Tuning a minibinder against a CdiI immunity protein

The target, a CdiI immunity protein domain-containing protein from Actinoplanes: MDGRPAVERVADALLAALPDFDYVYSNNIEAYDRFSPGLFFWEVVQATVRSYLGDQDEPDWRSTLDFMESAVRSGSQDERKAVGFHFLWNLPNRGDPGHDLVGELGPELTRILTRMQHGQPVD

The starting binder, 64 residues in three helices: MIDFDLMPYLLIGYELEKIYGDKDKALKEVNKLARKESKPTISKDTFYEQFEDAEKYFKENYNL

Here is the predicted structure of the unmutated complex.
């Protein structure tokens, strides 16, 4: 059953590891009658930023960053692309609240983000 | 030619257009999100010009 799109595999793994994100998934399905990965991960990023800034306790931002680092280390190229396009690209820009979160990324997430910022493919 | 600063919103817009069958409705929702984050909204002309390039990019790089 691993013929699912990589972004759905990453989302399922996130929900299994960090069930505090279940409300994001449920709200997504209720709103659109199907899973919208871009909106799901947009909300994941927003929740992560709120946790980082102290505006929300759960899901914990450190746990979320640790999951994403593990996912890109152990995942396929397609799963690394999914994390890049859906999580890393949504992180706050320089000058926006929570941008300092970028400094908390692990080494693989940092490598991927740096490549994307220089127009390089996610390998 | 894709504007990489717009990529998160183009991804969402692409997905919403598939749900709604309506680029204008997708753009409206995308701009609602942009306003929530105090980011510039996307003009209709820019969205339409970038949409086809983004669609090709996402199909080639994702199985969305």
């Amino acid at each position: 059953m691993d013929g699912r799109p990589a972004v759905e595999r990453v989302a399922d793994a996130l929900l299994a590891a960090l069930p505090d994100f279940d409300y994001v998934y449920s709200n997504n399905i209720e709103a659109y009658d199907r899973f919208s990965p871009g909106l799901f991960f947009w909300e994941v990023v927003q929740a992560t930023v709120r946790s980082y800034l102290g505006d929300q306790d759960e899901p914990d931002w450190r746990s979320t960053l640790d999951f994403m680092e593990s996912a890109v280390r152990s995942g396929s190229q397609d799963e690394r692309k999914a994390v890049g396009f859906h999580f890393l690209w949504n992180l706050p820009n320089r000058g926006d609240p929570g941008h300092d979160l970028v400094g908390e990324l692990g080494p693989e997430l940092t490598r991927i983000l740096t490549r994307m910022q220089h127009g390089q493919p996610v390998d | 030619m894709i504007d990489f600063d717009l990529m998160p919103y183009l991804l969402i817009g692409y997905e919403l257009e598939k749900i709604y069958g309506d680029k204008d409705k997708a753009l409206k929702e995308v701009n609602k999100l942009a306003r929530k984050e105090s980011k510039p909204t996307i003009s209709k002309d820019t969205f339409y010009e970038q949409f086809e390039d983004a669609e090709k990019y996402f199909k080639e790089n994702y199985n969305l």

The site is a mostly helical surface where the target displays aromatic side chains, including Tyr32, Trp42, Phe85 and Trp89, with polar residues around them. The binder's first helix runs across it, the second lies by the target's Trp42, and the third meets the target's Lys81 and Phe85. All structures and outcomes here come from computer predictions, not measurements. Each design is compared with the baseline, the best sequence up to that point.

The first edit is Phe4Ile, in the binder's first helix, where phenylalanine rests against the target's Trp89. The variant shows much better predicted binding and becomes the baseline. Isoleucine keeps that contact, while the binder's Pro8 shifts from the target's Trp89 to its Trp42. A more compact side chain may let the helix settle better.

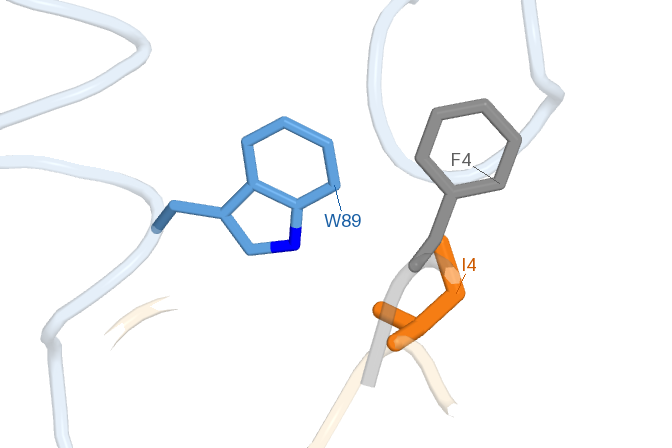
Phe4Ile beside the target's Trp89, with the old side chain gray, the new one orange and target residues blue. In every panel, a dashed line is a polar contact in that particular model; the text follows the consensus of the predictions, so the two can differ.

Further along that helix comes Glu15Thr. The glutamate lies against the target's Ser36, Pro37 and Gly38 and hydrogen bonds to the backbone of its Gly38 and Leu39. Set against the baseline, this variant is a far weaker predicted binder, with no reliable placement on the target. Backbone NH groups near the start of a helix welcome a carboxylate, and threonine probably lacks the reach and charge to stand in.

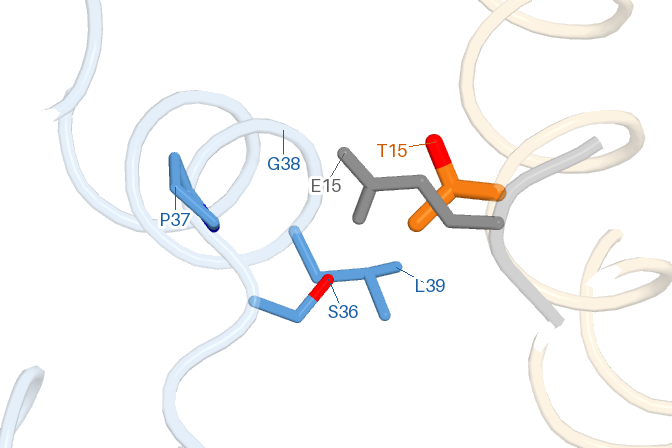
Glu15Thr with the target's Ser36, Pro37, Gly38 and Leu39.

Tyr62Phe removes a hydroxyl from the third helix, where the tyrosine touches the target's Lys81, Phe85 and Trp89. Here's what it does in the prediction: it lowers affinity sharply. Phenylalanine keeps the first two partners but loses Trp89, and the binder's Glu37 loses a salt bridge to the target's Arg50. The hydroxyl may help position the ring.

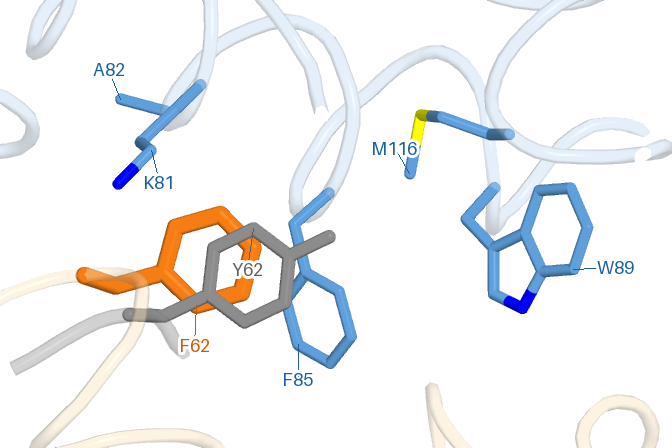
Tyr62Phe among the target's Lys81, Phe85 and Trp89.

Ile12Tyr + Glu37Lys + Tyr62Trp changes all three helices, including that same tyrosine. The binder's Ile12 sits against the target's Gly38, Leu39 and Trp42, while its Glu37 touches the target's Gln46, pairs with Arg50 and lies near the like-charged Glu43. The variant shows much poorer predicted binding and has no convincing pose. Crowding from larger rings or the reversed charge could be responsible, but the effects can't be separated.

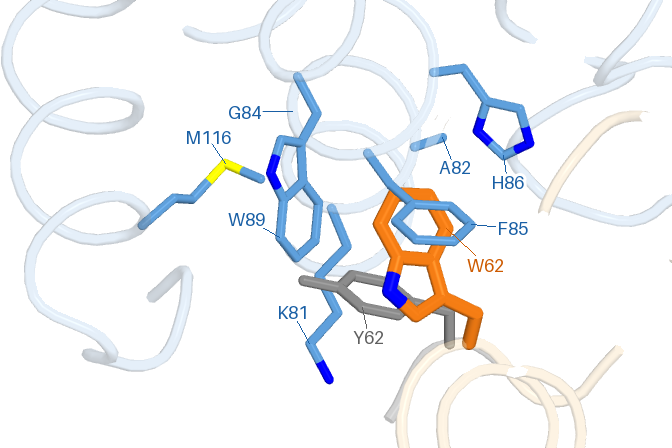
Tyr62Trp, laid onto the baseline's pose, near the target's Lys81, Phe85, His86 and Trp89.

Glu29Phe replaces a second-helix residue that only grazes the target's Tyr32. Against the baseline, it is predicted to be a much weaker binder, and it cannot be placed with confidence. So faint an original contact doesn't explain the drop, though a bulky hydrophobic ring may be awkward at this edge.

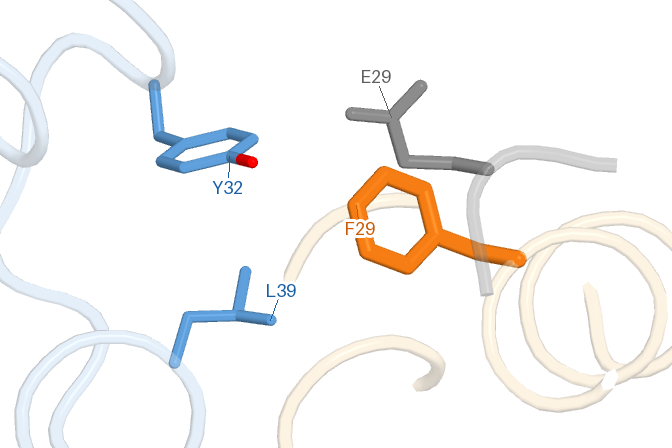
Glu29Phe near the target's Tyr32 and Leu39.

Ile12Leu rearranges the branching of the side chain that meets the target's Gly38, Leu39 and Trp42. It leaves predicted affinity about where it was, and the baseline keeps isoleucine. Leucine gives up Gly38 but retains the other two, suggesting that either medium-sized aliphatic residue can cover this hydrophobic patch.

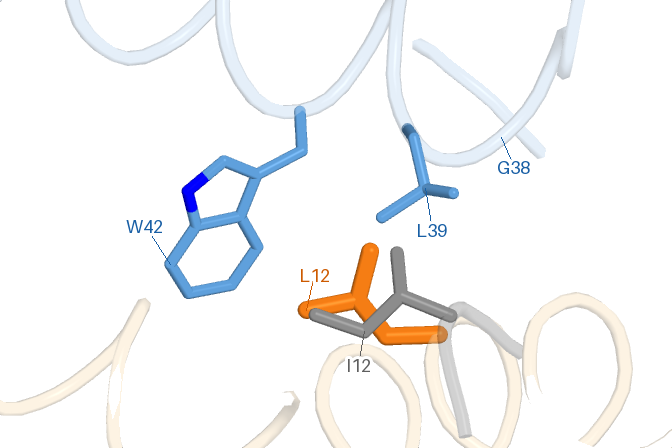
Ile12Leu against the target's Gly38, Leu39 and Trp42.

In the loop after the second helix, Lys39Thr shortens a side chain that leans on the target's Trp42. The variant shows far poorer computed binding, without a dependable pose. Lysine has a long hydrocarbon stem that can lie along an aromatic ring, and threonine may simply be too short to do that.

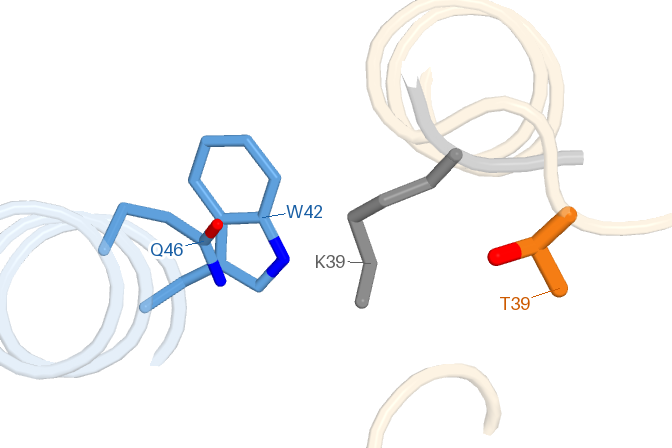
Lys39Thr beside the target's Trp42 and Gln46.

Glu15Lys + Glu29Ile + Lys39Glu revisits three binder positions, respectively hydrogen bonded to the target's backbone, brushing its Tyr32 and resting on its Trp42. Compared with the baseline, this is a far weaker predicted binder, with no trustworthy placement. Lysine at 15 cannot accept the glutamate's hydrogen bonds, which is one plausible cause, but the other edits may contribute too.

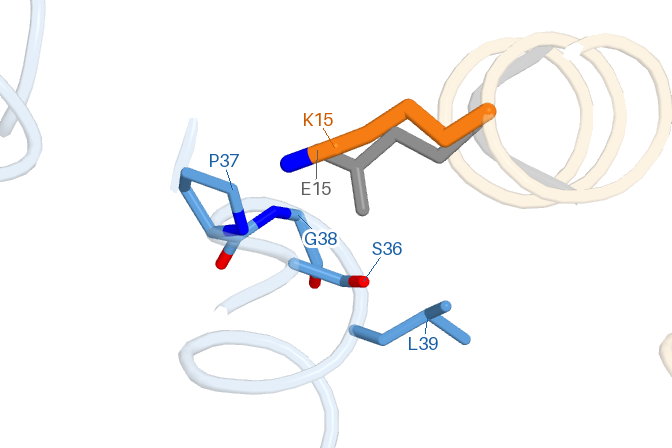
Glu15Lys, laid onto the baseline's pose, with the target's Ser36, Pro37, Gly38 and Leu39.

Leu64Ala trims the binder's last residue, which touches the target's Phe85. Predicted affinity stays roughly the same, so leucine remains. Alanine makes no lasting contact, while the binder's Tyr62 picks up the target's His86. A contact from the loose end of a chain probably contributes little.

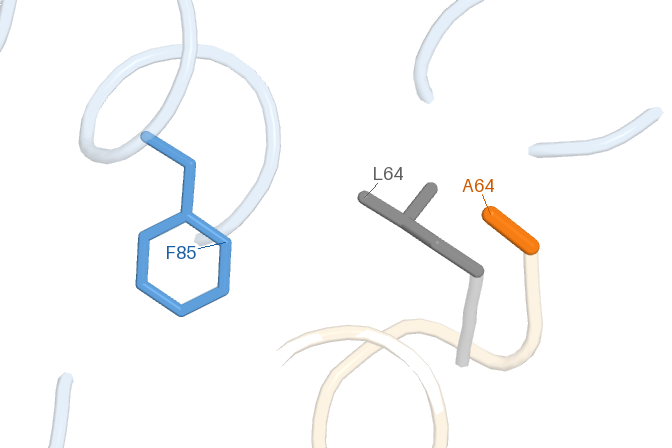
Leu64Ala next to the target's Phe85.

Next is Leu11Phe + Ile19Phe + Leu64Thr. In the baseline, the binder's Leu11 touches the target's Gly38, Phe85 and His86, its Ile19 meets the target's Tyr32, and its Leu64 meets Phe85. The variant shows much worse predicted binding. The new Phe19 adds the target's Arg34 and Ser36, including a backbone hydrogen bond to Arg34. However, the binder's Ile4 leaves the target's Trp89, and its Glu15 loses contact with Ser36 and Pro37. The larger rings may displace the first helix, though no edit is tested alone.

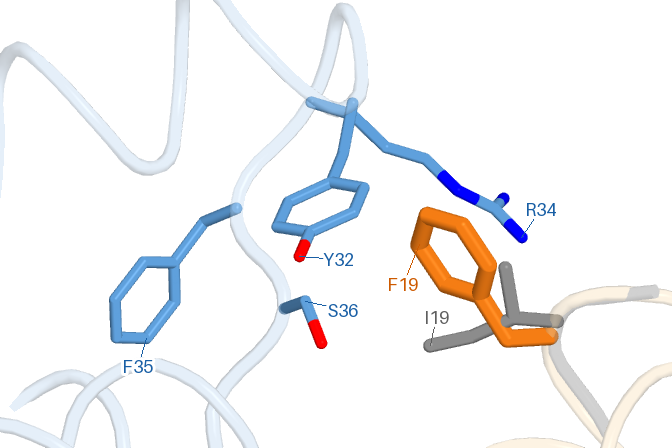
Ile19Phe, with the old binder laid onto the new pose, near the target's Tyr32, Arg34, Phe35 and Ser36.

Ile4Trp + Asp5His + Leu33Ile alters binder residues that respectively touch the target's Trp89, skim its Asn93 and rest on its Trp42. Relative to the baseline, it is expected to bind far more weakly. All three positions keep their partners, and histidine even adds a hydrogen bond to Asn93, so the contacts don't account for the loss. Renewed bulk at position 4 is one suspect.

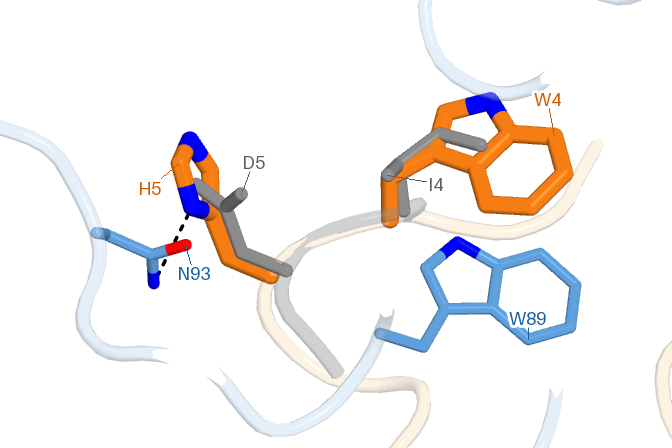
Ile4Trp and Asp5His with the target's Trp89 and Asn93.

Asp5Arg changes only the first-helix aspartate that skims the target's Asn93. This edit raises predicted affinity and joins the baseline. Arginine makes fuller contact with Asn93, probably thanks to its length. Replacing a negative charge with a positive one may also suit the target's nearby Asp96, although no salt bridge appears.

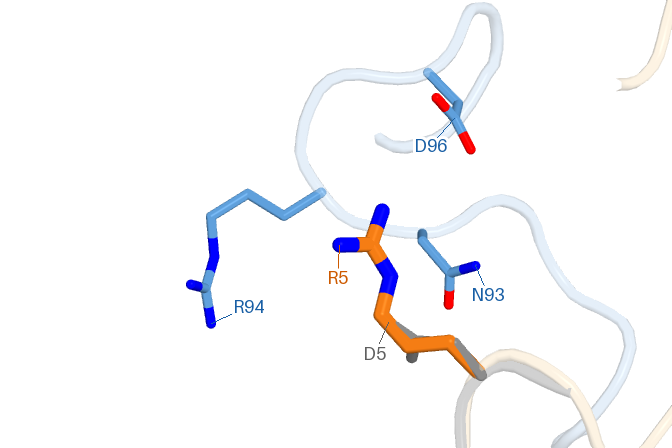
Asp5Arg near the target's Asn93, Arg94 and Asp96.

Pro8Phe replaces the first-helix proline that nestles against the target's Trp42 and Asn90. The variant shows far poorer predicted binding and finds no credible pose. Proline is compact and constrains the backbone, and either property could matter this close to the target.

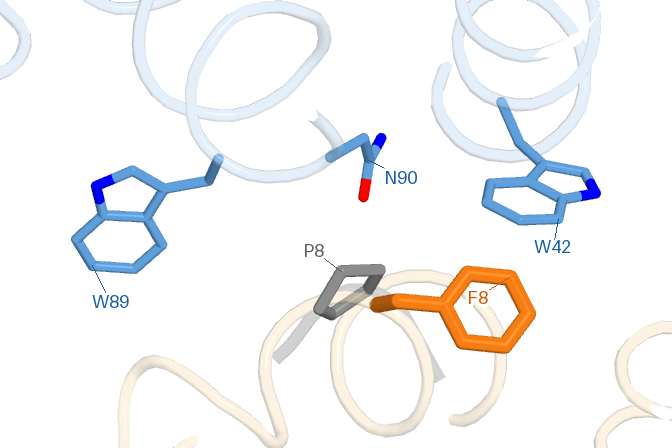
Pro8Phe among the target's Trp42, Trp89 and Asn90.

Ile4Thr puts a smaller, more polar residue in place of the isoleucine touching the target's Trp89. Set against the baseline, it is a roughly equivalent predicted binder, and isoleucine stays. Threonine makes only slight contact with the ring. This suggests that the earlier gain at position 4 came more from removing phenylalanine than from close hydrophobic contact.

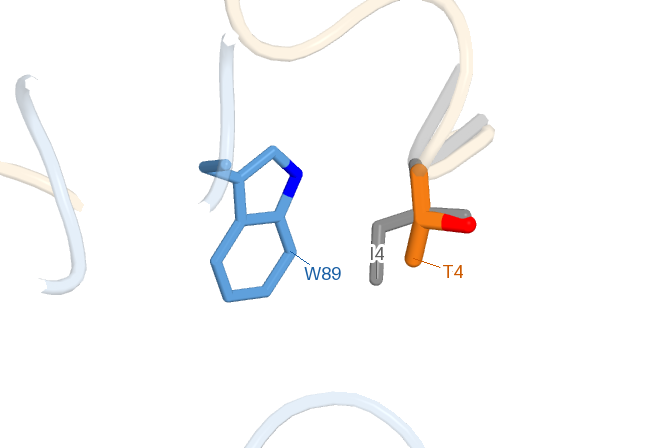
Ile4Thr beside the target's Trp89.

Then comes Leu11Ile + Glu37Ala + Lys39Leu. The binder's Leu11 lies against the target's Gly38, Phe85 and His86, its Glu37 sits by the target's Glu43, Gln46 and Arg50, and its Lys39 leans on the target's Trp42. Together the edits raise predicted affinity greatly, and all are carried forward.

Ile11 now meets the target's Phe85 and Trp89. Ala37 keeps the Gln46 contact, shedding both the repulsion from Glu43 and the salt bridge to Arg50. The binder's new Leu39 touches the target's Trp42 and Asp96, and its Arg5 gains a backbone hydrogen bond to Asn93. Better hydrophobic fit and relief of charge repulsion are plausible reasons, but no single edit can claim the gain.

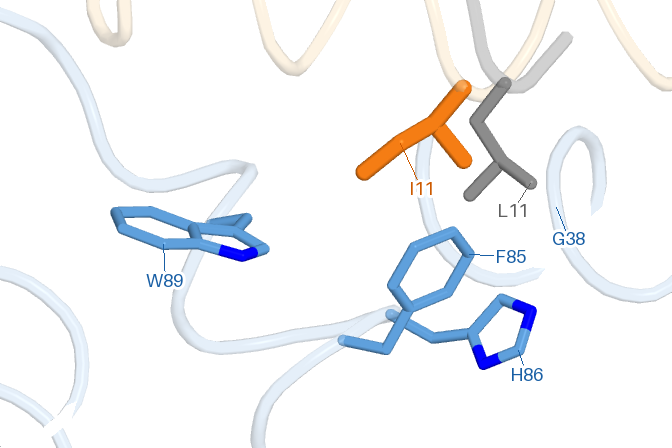
Leu11Ile among the target's Gly38, Phe85, His86 and Trp89.

Arg5Val + Tyr57Phe + Phe58Tyr changes the arginine at the target's Asn93 and two third-helix rings, the first just brushing the target's Trp89 and the second resting on its Phe85. The variant shows poorer predicted binding. Val5 still touches Asn93 but without the hydrogen bond. Phe57 engages the target's Phe85 and Trp89, while the binder's Ile11 loses both and its Tyr58 only grazes the target's His86. The rearranged rings may compete with Ile11, though losing arginine could also matter.

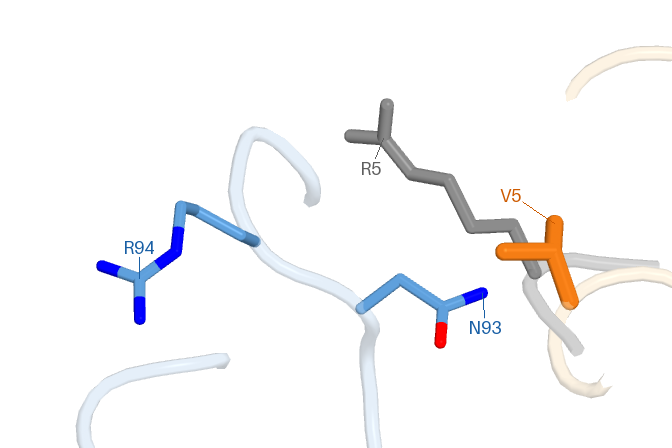
Arg5Val near the target's Asn93 and Arg94.

Pro8Val returns to the proline beside the target's Trp42 and Asn90. Against the baseline, it is a much weaker predicted binder. Valine keeps both contacts, so these don't explain the result. Since modest and large replacements both fare badly, proline's particular shape or backbone constraint probably matters more than size alone.

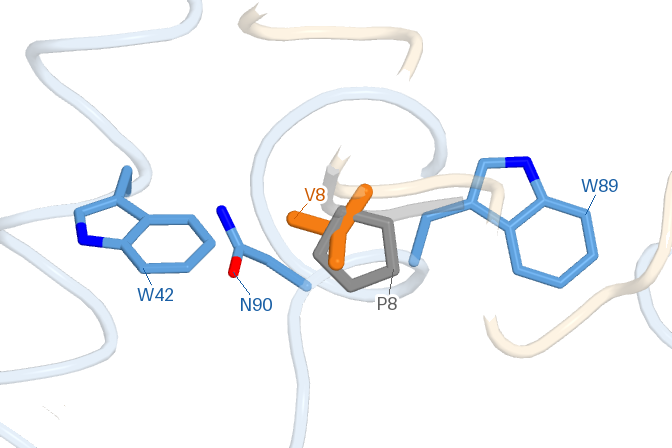
Pro8Val among the target's Trp42, Trp89 and Asn90.

The best design overall is Phe4Ile + Asp5Arg + Leu11Ile + Glu37Ala + Lys39Leu. It is predicted to bind far better than the start, and its interface is modelled with confidence.

Its sequence: MIDIRLMPYLIIGYELEKIYGDKDKALKEVNKLARKASLPTISKDTFYEQFEDAEKYFKENYNL

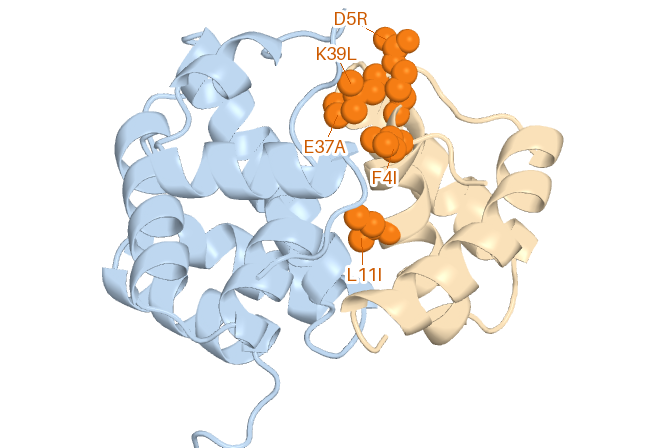
The final complex, with the target pale blue, the binder pale orange and side chains that differ from the start as orange spheres.

For this target, the predictions favor a first helix that brings compact side chains to the aromatic surface. That means isoleucine or threonine at binder position 4 by the target's Trp89, proline at 8, and isoleucine or leucine at 12 against the target's Leu39 and Trp42. They also favor glutamate at 15 to meet the target's backbone, arginine at 5 by its Asn93, and tyrosine at 62 against its Lys81 and Phe85. Isoleucine at 11, alanine at 37 and leucine at 39 are supported as a set, while the binder's last residue seems to matter little.

The predictions argue against replacing the binder's Pro8, Glu15 or Tyr62, putting threonine at 39, or placing phenylalanine at 29. Every design that adds a large aromatic residue to the first helix fares much worse, though most carry other edits too. Extra contacts alone are a poor guide here, and the modelled interface seems to prefer side chains that fit without disturbing their neighbors.